# A nanobody against a SnoaL-like polyketide cyclase

The target is a SnoaL-like polyketide cyclase from Mycobacteriaceae.

Target sequence: MMNKPSTPMLYEFELINEAKAQSDAELSELADKICELFTEDVVLEDTSTDDRVKGSQQLHAYVMGLFGPYSNVRIEPTEVIDSVENKVSTMLIEISGDHTGDLYGYPATGRRVKFPAVAIYRCNDDCTKVRHETLAYDTGYIIEQIKN

Starting nanobody, numbered sequentially along the chain: QVQLQESGGGLVQAGGSLRLSCAASGHTLNIQVMGWFRQAPGKEREFVGAISRTDGSTSYADSVKDRFTISRDNAKNTVYLEMNNLKPEDTAVYYCAAIRSGKGISSDDERYFYWGQGTQVTVSS

Predicted starting complex, target first:
């Protein structure tokens, strides 16, 4: 089977878009499915919050925190650049969701938040799982949408 | 990187009191809930209590309700655990933990992304 470096994360986005997770239990089930798309020893670097995720267990907690502030999450890749030789995918992603939980110290506002993100995914040898992710987005841009 | 540092552990007689502190340092933008877990030798880690950074609401395990109080100093990114009327069964390593942004306090340790190294509390009979 020939997978592109983008294959696991495009499937992740389908899982997220279809899940319609509302409760913590539903989000935890989604997080379990997401973690299966990463290696057990995954490293994720969130450059926007200076967080480093090491391993599947911490990735689960990270996913819960990343999506927990939102409902009706949509993730759409707007550009996908695969390097098959290097087993790397670079993506521009549009993320949106309703602000229904605590985010950056702001209580829920109900407003729809939309923002771009950039991600670099490094896959395992057969590109079935991601072993490393670097993620960047603008927290200030998100805050401006909810503080007023 | 966010770091959580516990302090205030030690040896205390049954019926006594002890105050633990946990200071968060680093890029703390995402910290919404800070709280405490404990683990006695040979037992599973259990929730003690937590406080929301946003609204100051608290939640406690039944075993410590009415004896333990959690408070916060948001300006210092610090939480405190006041432990009163201590019992030998309160003997454990106490861990500070924190939840990234989300929908509030949880007693489930899988929700906690940040963890401290722990501080020993020993209650002698």

All structures and outcomes described here come from computational prediction, and none from experiment.

## CDR3 between the target's helices and loops

The first variant, S101→N in CDR3, is predicted to strengthen binding over the starting nanobody. The serine rests against target P69 and L103. Asparagine keeps that packing and adds a hydrogen bond to the backbone of target Y104, probably because its longer amide side chain reaches the loop more easily. This becomes the working design, the best so far, against which the next variant is judged.

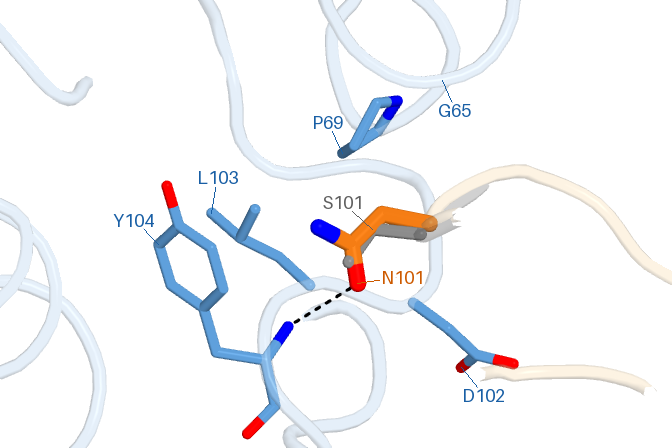
S101→N beside target P69, L103 and Y104, with the old side chain in gray, the new one in orange and target residues in blue. These views use one predicted model apiece and draw its polar contacts as dashes; the text follows the consensus of the predictions, so the two can differ.

R111→Y, further along CDR3, is predicted to be damaging. The arginine forms a salt bridge with target D24 and lies against M64, both in helices. Tyrosine still touches the methionine but has no charge to offer the aspartate, which likely accounts for the loss. R111 stays.

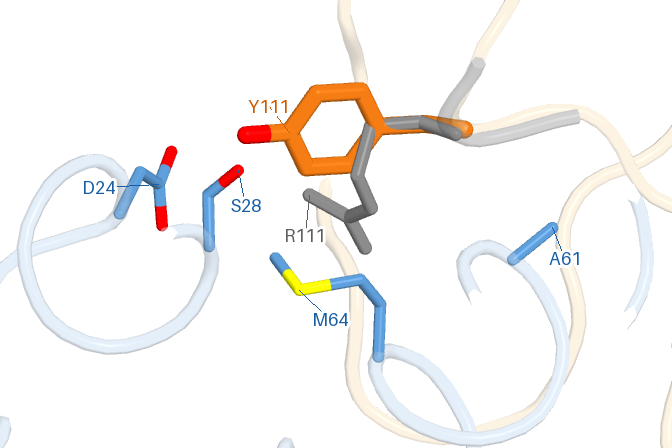
R111→Y with target D24, S28, A61 and M64.

With G102→N, the nanobody is expected to be a weaker binder, so the glycine is kept. Either residue makes a backbone-to-backbone hydrogen bond with target D102, and the contacts leave the result unexplained. The loop may need a shape that glycine adopts more easily.

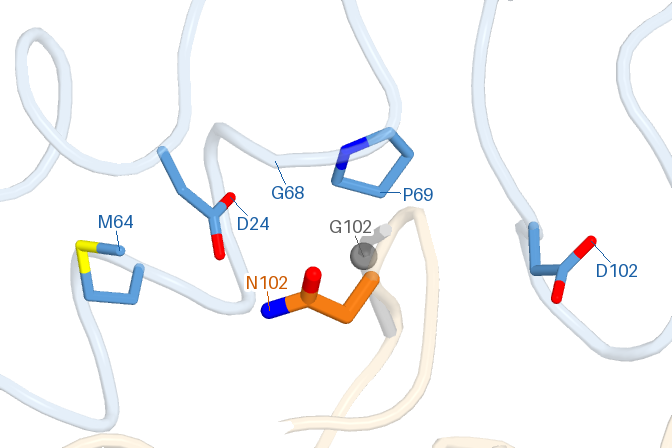
G102→N with target M64, G68, P69 and D102.

## CDR1 near the target's T49 and D51

N30→S is predicted to be advantageous. The asparagine packs against target T49 and hydrogen-bonds to D51, whereas serine only grazes T49 and Y104. Elsewhere, though, binder Q32 gains packing against target Y104, and binder R100 gains a hydrogen bond to the backbone of target Y62. Perhaps the smaller side chain lets the neighboring loops settle better, outweighing the lost bond. S30 joins N101 in the working design.

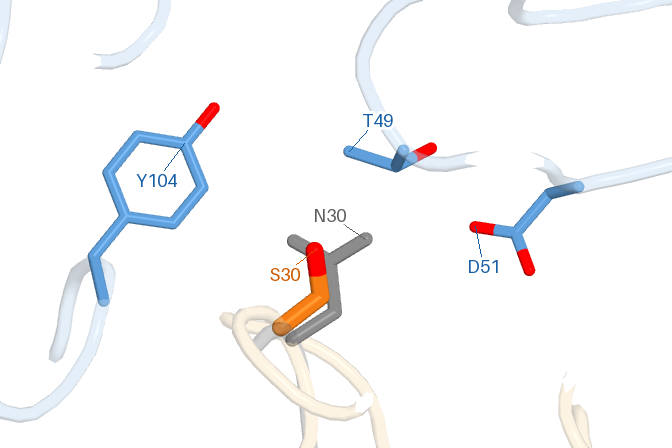
N30→S with target T49, D51 and Y104.

## CDR3 along the helical face

On this new background, R111→Y is predicted to weaken binding and is set aside. The ring packs against target D24 and M64, but the salt bridge is gone. Binder E110 picks up a hydrogen bond to target S28, while binder K103 moves against D24 and loses its bond to the backbone of target G68. The new contacts apparently cannot make up for the old ones.

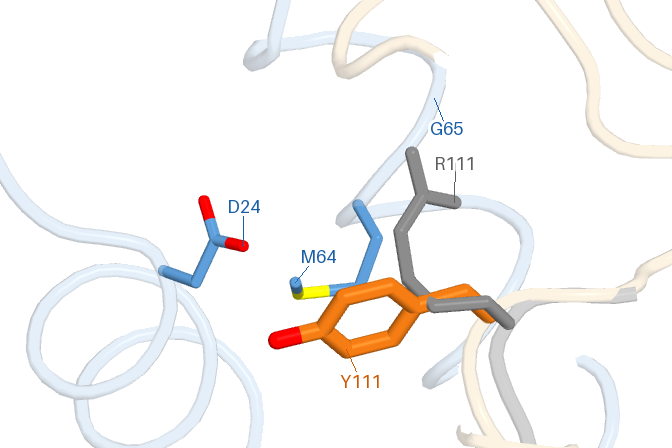
R111→Y with target D24, M64 and G65.

K103→R is predicted to be tolerated, with no clear gain or loss. Lysine hydrogen-bonds to the backbone of target G68, while arginine makes only glancing contact with D24, G68 and S71. That particular bond therefore seems dispensable, at least when a flexible, positive side chain remains near this acidic surface. The working design keeps lysine.

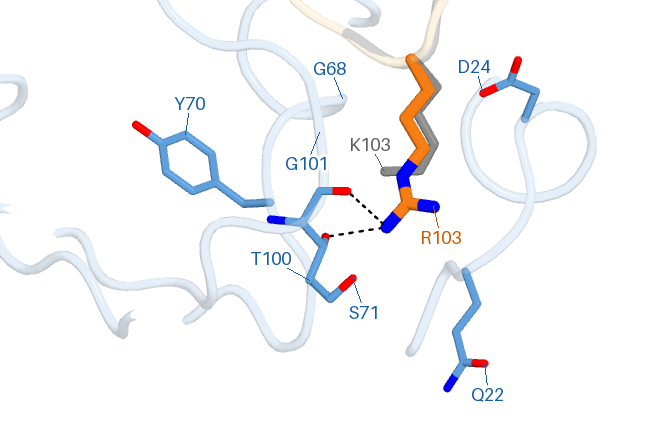
K103→R with target D24, G68 and S71.

The paired change N101→S/R111→Y is expected to give a much weaker binder and is not kept. Serine manages the hydrogen bond to the backbone of target Y104 here, but it packs only against L103, giving up P69 and Y104. Y111 again forfeits the D24 salt bridge. Binder R100 trades its bond to the target Y62 backbone for one to T49, and binder K103 releases target G68. Since R111→Y alone costs less, the reversion at 101 probably adds to the damage, which suggests that asparagine matters for its fit as well as its hydrogen bond.

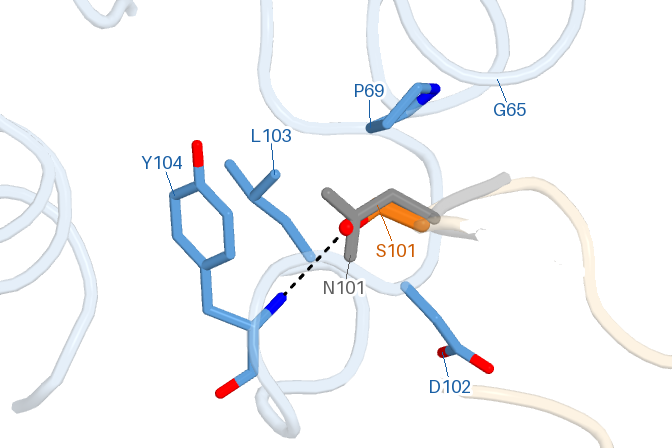
N101→S with target P69, L103 and Y104.

K103→Y is predicted to weaken binding substantially. The ring packs against target D24, L27 and G68, and the backbone bond to G68 disappears. Arginine also lacks that bond and is tolerated, so the likelier problem is the missing positive charge, or a rigid ring crowded beside D24. Lysine stays.

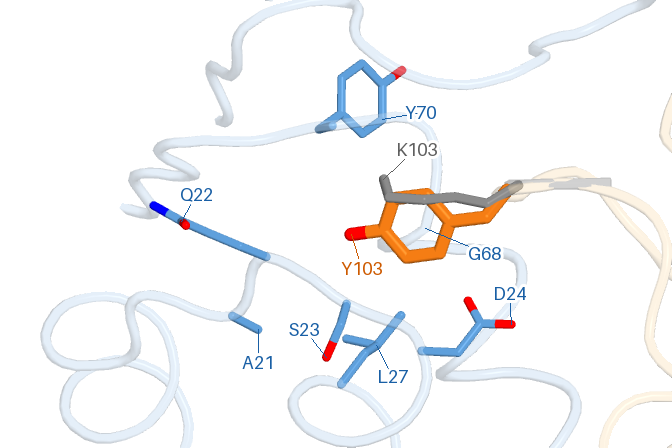
K103→Y with target D24, L27 and G68.

G104→R is predicted to be severely damaging and is dropped. The glycine only brushes target D102, and arginine reaches out to form a salt bridge with D24. Meanwhile, binder R100 and K103 lose their hydrogen bonds to the backbones of target Y62 and G68. A large side chain here plausibly distorts CDR3, and the new ion pair is with an aspartate that R111 already engages in the working design.

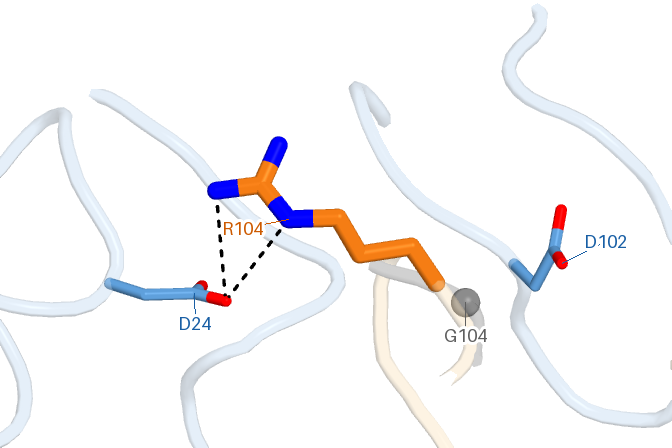
G104→R with target D24 and D102.

Combining E110→N/R111→Y gives what is expected to be a weaker binder. Binder E110 has only a faint contact with target A61, while N110 makes a backbone hydrogen bond with target H60. Y111 packs against target D24 and M64 and hydrogen-bonds to the D24 backbone, but cannot form the salt bridge. The outcome resembles that of R111→Y alone, so there is no sign of a rescue, and neither change is carried forward.

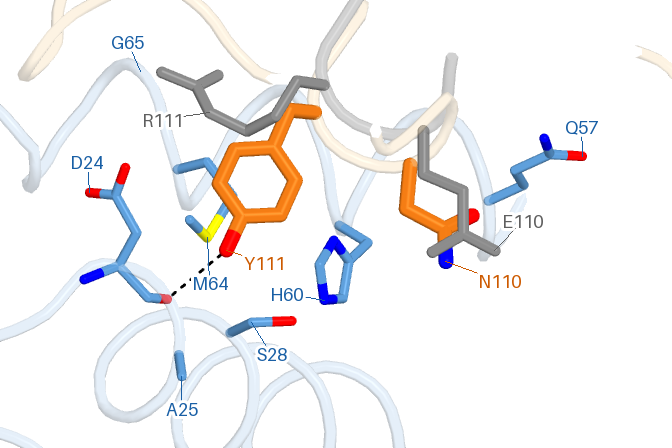
E110→N/R111→Y with target D24, H60 and M64.

## The acidic strands and neighboring helix

A large loss of binding is predicted for R100→Y in CDR3. The arginine forms a salt bridge with target D51 and both packs against Y62 and hydrogen-bonds to its backbone. Tyrosine hydrogen-bonds to target D46 and packs against Y62, G65 and L66, while binder K103 shifts its hydrogen bond from the backbone of target G68 to that of Q22. With two aspartates so close, this site seems to need a positive charge more than broader packing. R100 is retained.

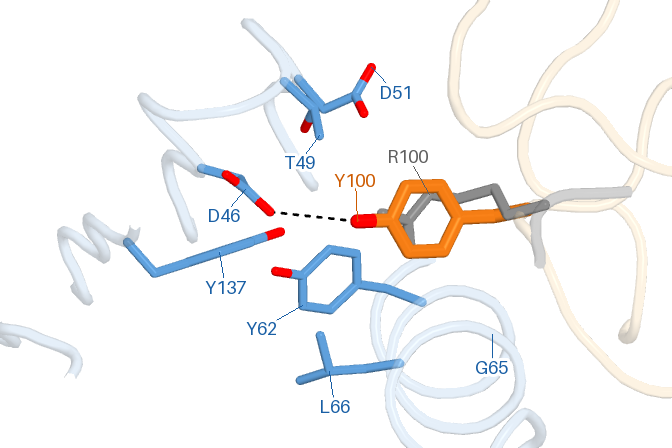
R100→Y with target D46, D51, Y62, G65 and L66.

H27→S/F113→M is predicted to be damaging and is not adopted. In CDR1, the histidine's packing against target T49 and D50 gives way to a serine hydrogen bond with the T49 backbone. In CDR3, F113 spreads across target D51, V53, Q58, A61 and Y62; methionine loses the packing against V53 and Q58, though it makes a backbone hydrogen bond with Q58. Binder Q1 gains a bond to the backbone of target R52, and binder R100 loses its bond to that of Y62. Reduced packing is a plausible cause, but the two changes cannot be separated.

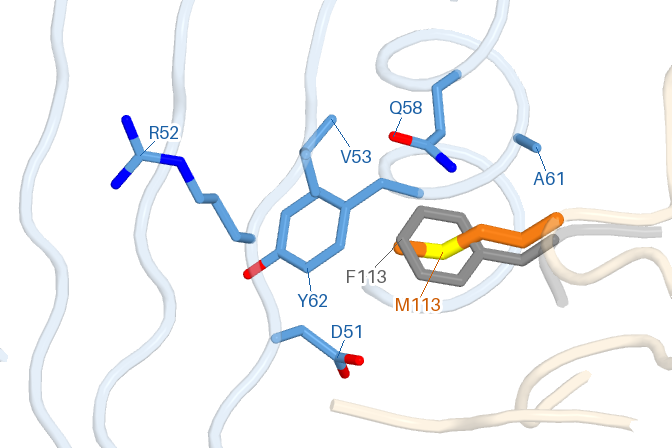
F113→M with target D51, V53, Q58, A61 and Y62.

## The loops on either side of CDR1

Q32→G/R111→Y is predicted to weaken binding sharply, so both are discarded. Q32 in CDR1 packs against target D102 and Y104 and hydrogen-bonds to the G105 backbone, whereas glycine makes no lasting contact. Y111 touches only target M64. Binder K103 takes over the salt bridge with target D24 but lets go of G68, and binder N101 loses its contact with target P69. The drop exceeds that for R111→Y alone, suggesting that the glutamine helps hold the target's D102–G105 stretch.

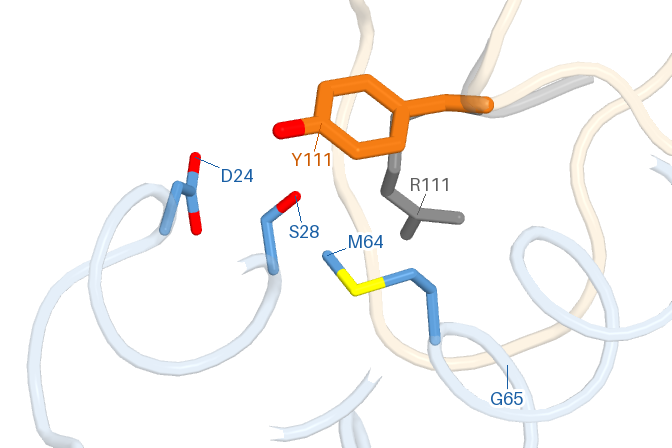
R111→Y with target D24, S28, M64 and G65.

H27→T is predicted to be tolerated, leaving binding about the same. Threonine keeps the packing against target T49 and loses that against D50, so the histidine's contact with D50 appears to matter little. H27 remains in the working design.

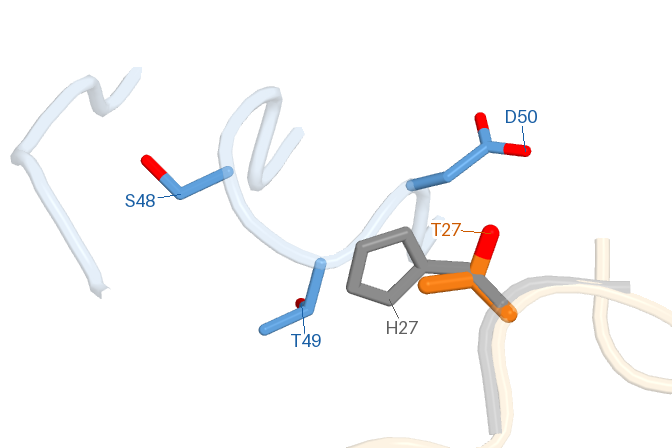
H27→T with target S48, T49 and D50.

## CDR2 and the target's D102 loop

With S52→R/I99→K, the nanobody is expected to be a stronger binder. Binder S52 in CDR2 has no persistent contact with the target, but arginine reaches target D102 and forms a salt bridge. Its neighbors R53 and T54 also come to rest against target G105. Position 99 in CDR3 makes no stable contact as either isoleucine or lysine. The salt bridge is an attractive explanation, but neither change is tested alone, and K99 could act through loop shape or overall charge. Both are kept.

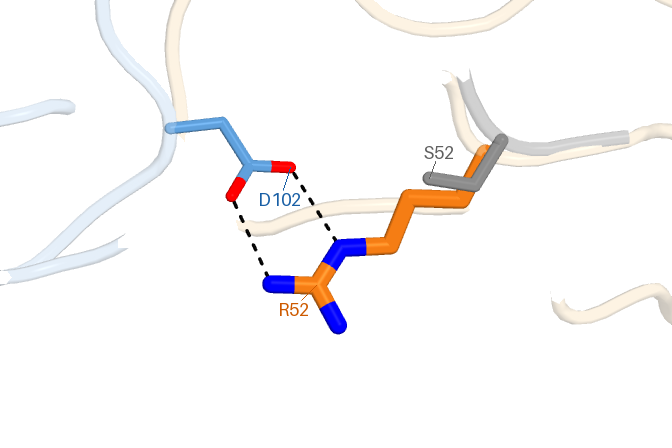
S52→R with target D102.

## What the target wants from a binder

The best design overall carries N30→S/S52→R/I99→K/S101→N. It is predicted to bind much more strongly than the starting nanobody, and its interface is modelled with confidence.

Final sequence: QVQLQESGGGLVQAGGSLRLSCAASGHTLSIQVMGWFRQAPGKEREFVGAIRRTDGSTSYADSVKDRFTISRDNAKNTVYLEMNNLKPEDTAVYYCAAKRNGKGISSDDERYFYWGQGTQVTVSS

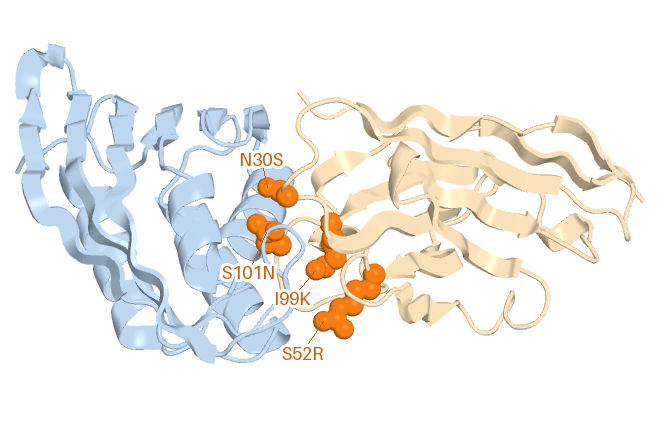
The final complex, with the target in pale blue, the binder in pale orange and the side chains that differ from the start as orange spheres.

The predictions favor positive side chains facing the target's aspartates: binder R100 against D46 and D51, R111 against D24, and probably R52 against D102, introduced together with K99. Lysine and arginine do about equally well at binder position 103.

Along the target's D102–P107 loop, they favor polar residues that both pack and hydrogen-bond, notably binder N101 and Q32, with T54 alongside. Binder F113 covers the patch around target V53, A61 and Y62 and is probably worth keeping aromatic. Binder L29 against target Y104, T139 and I143, and binder Y114 against target D51, also contribute contacts, though neither is varied.

Small residues are favored in a few binder positions: serine over asparagine at 30, and glycine at 102 and 104. Position 27 accepts histidine or threonine. The predictions argue against tyrosine in place of the positive residues at 100, 103 and 111, and against additions to CDR3 that win a new contact while disturbing those around it.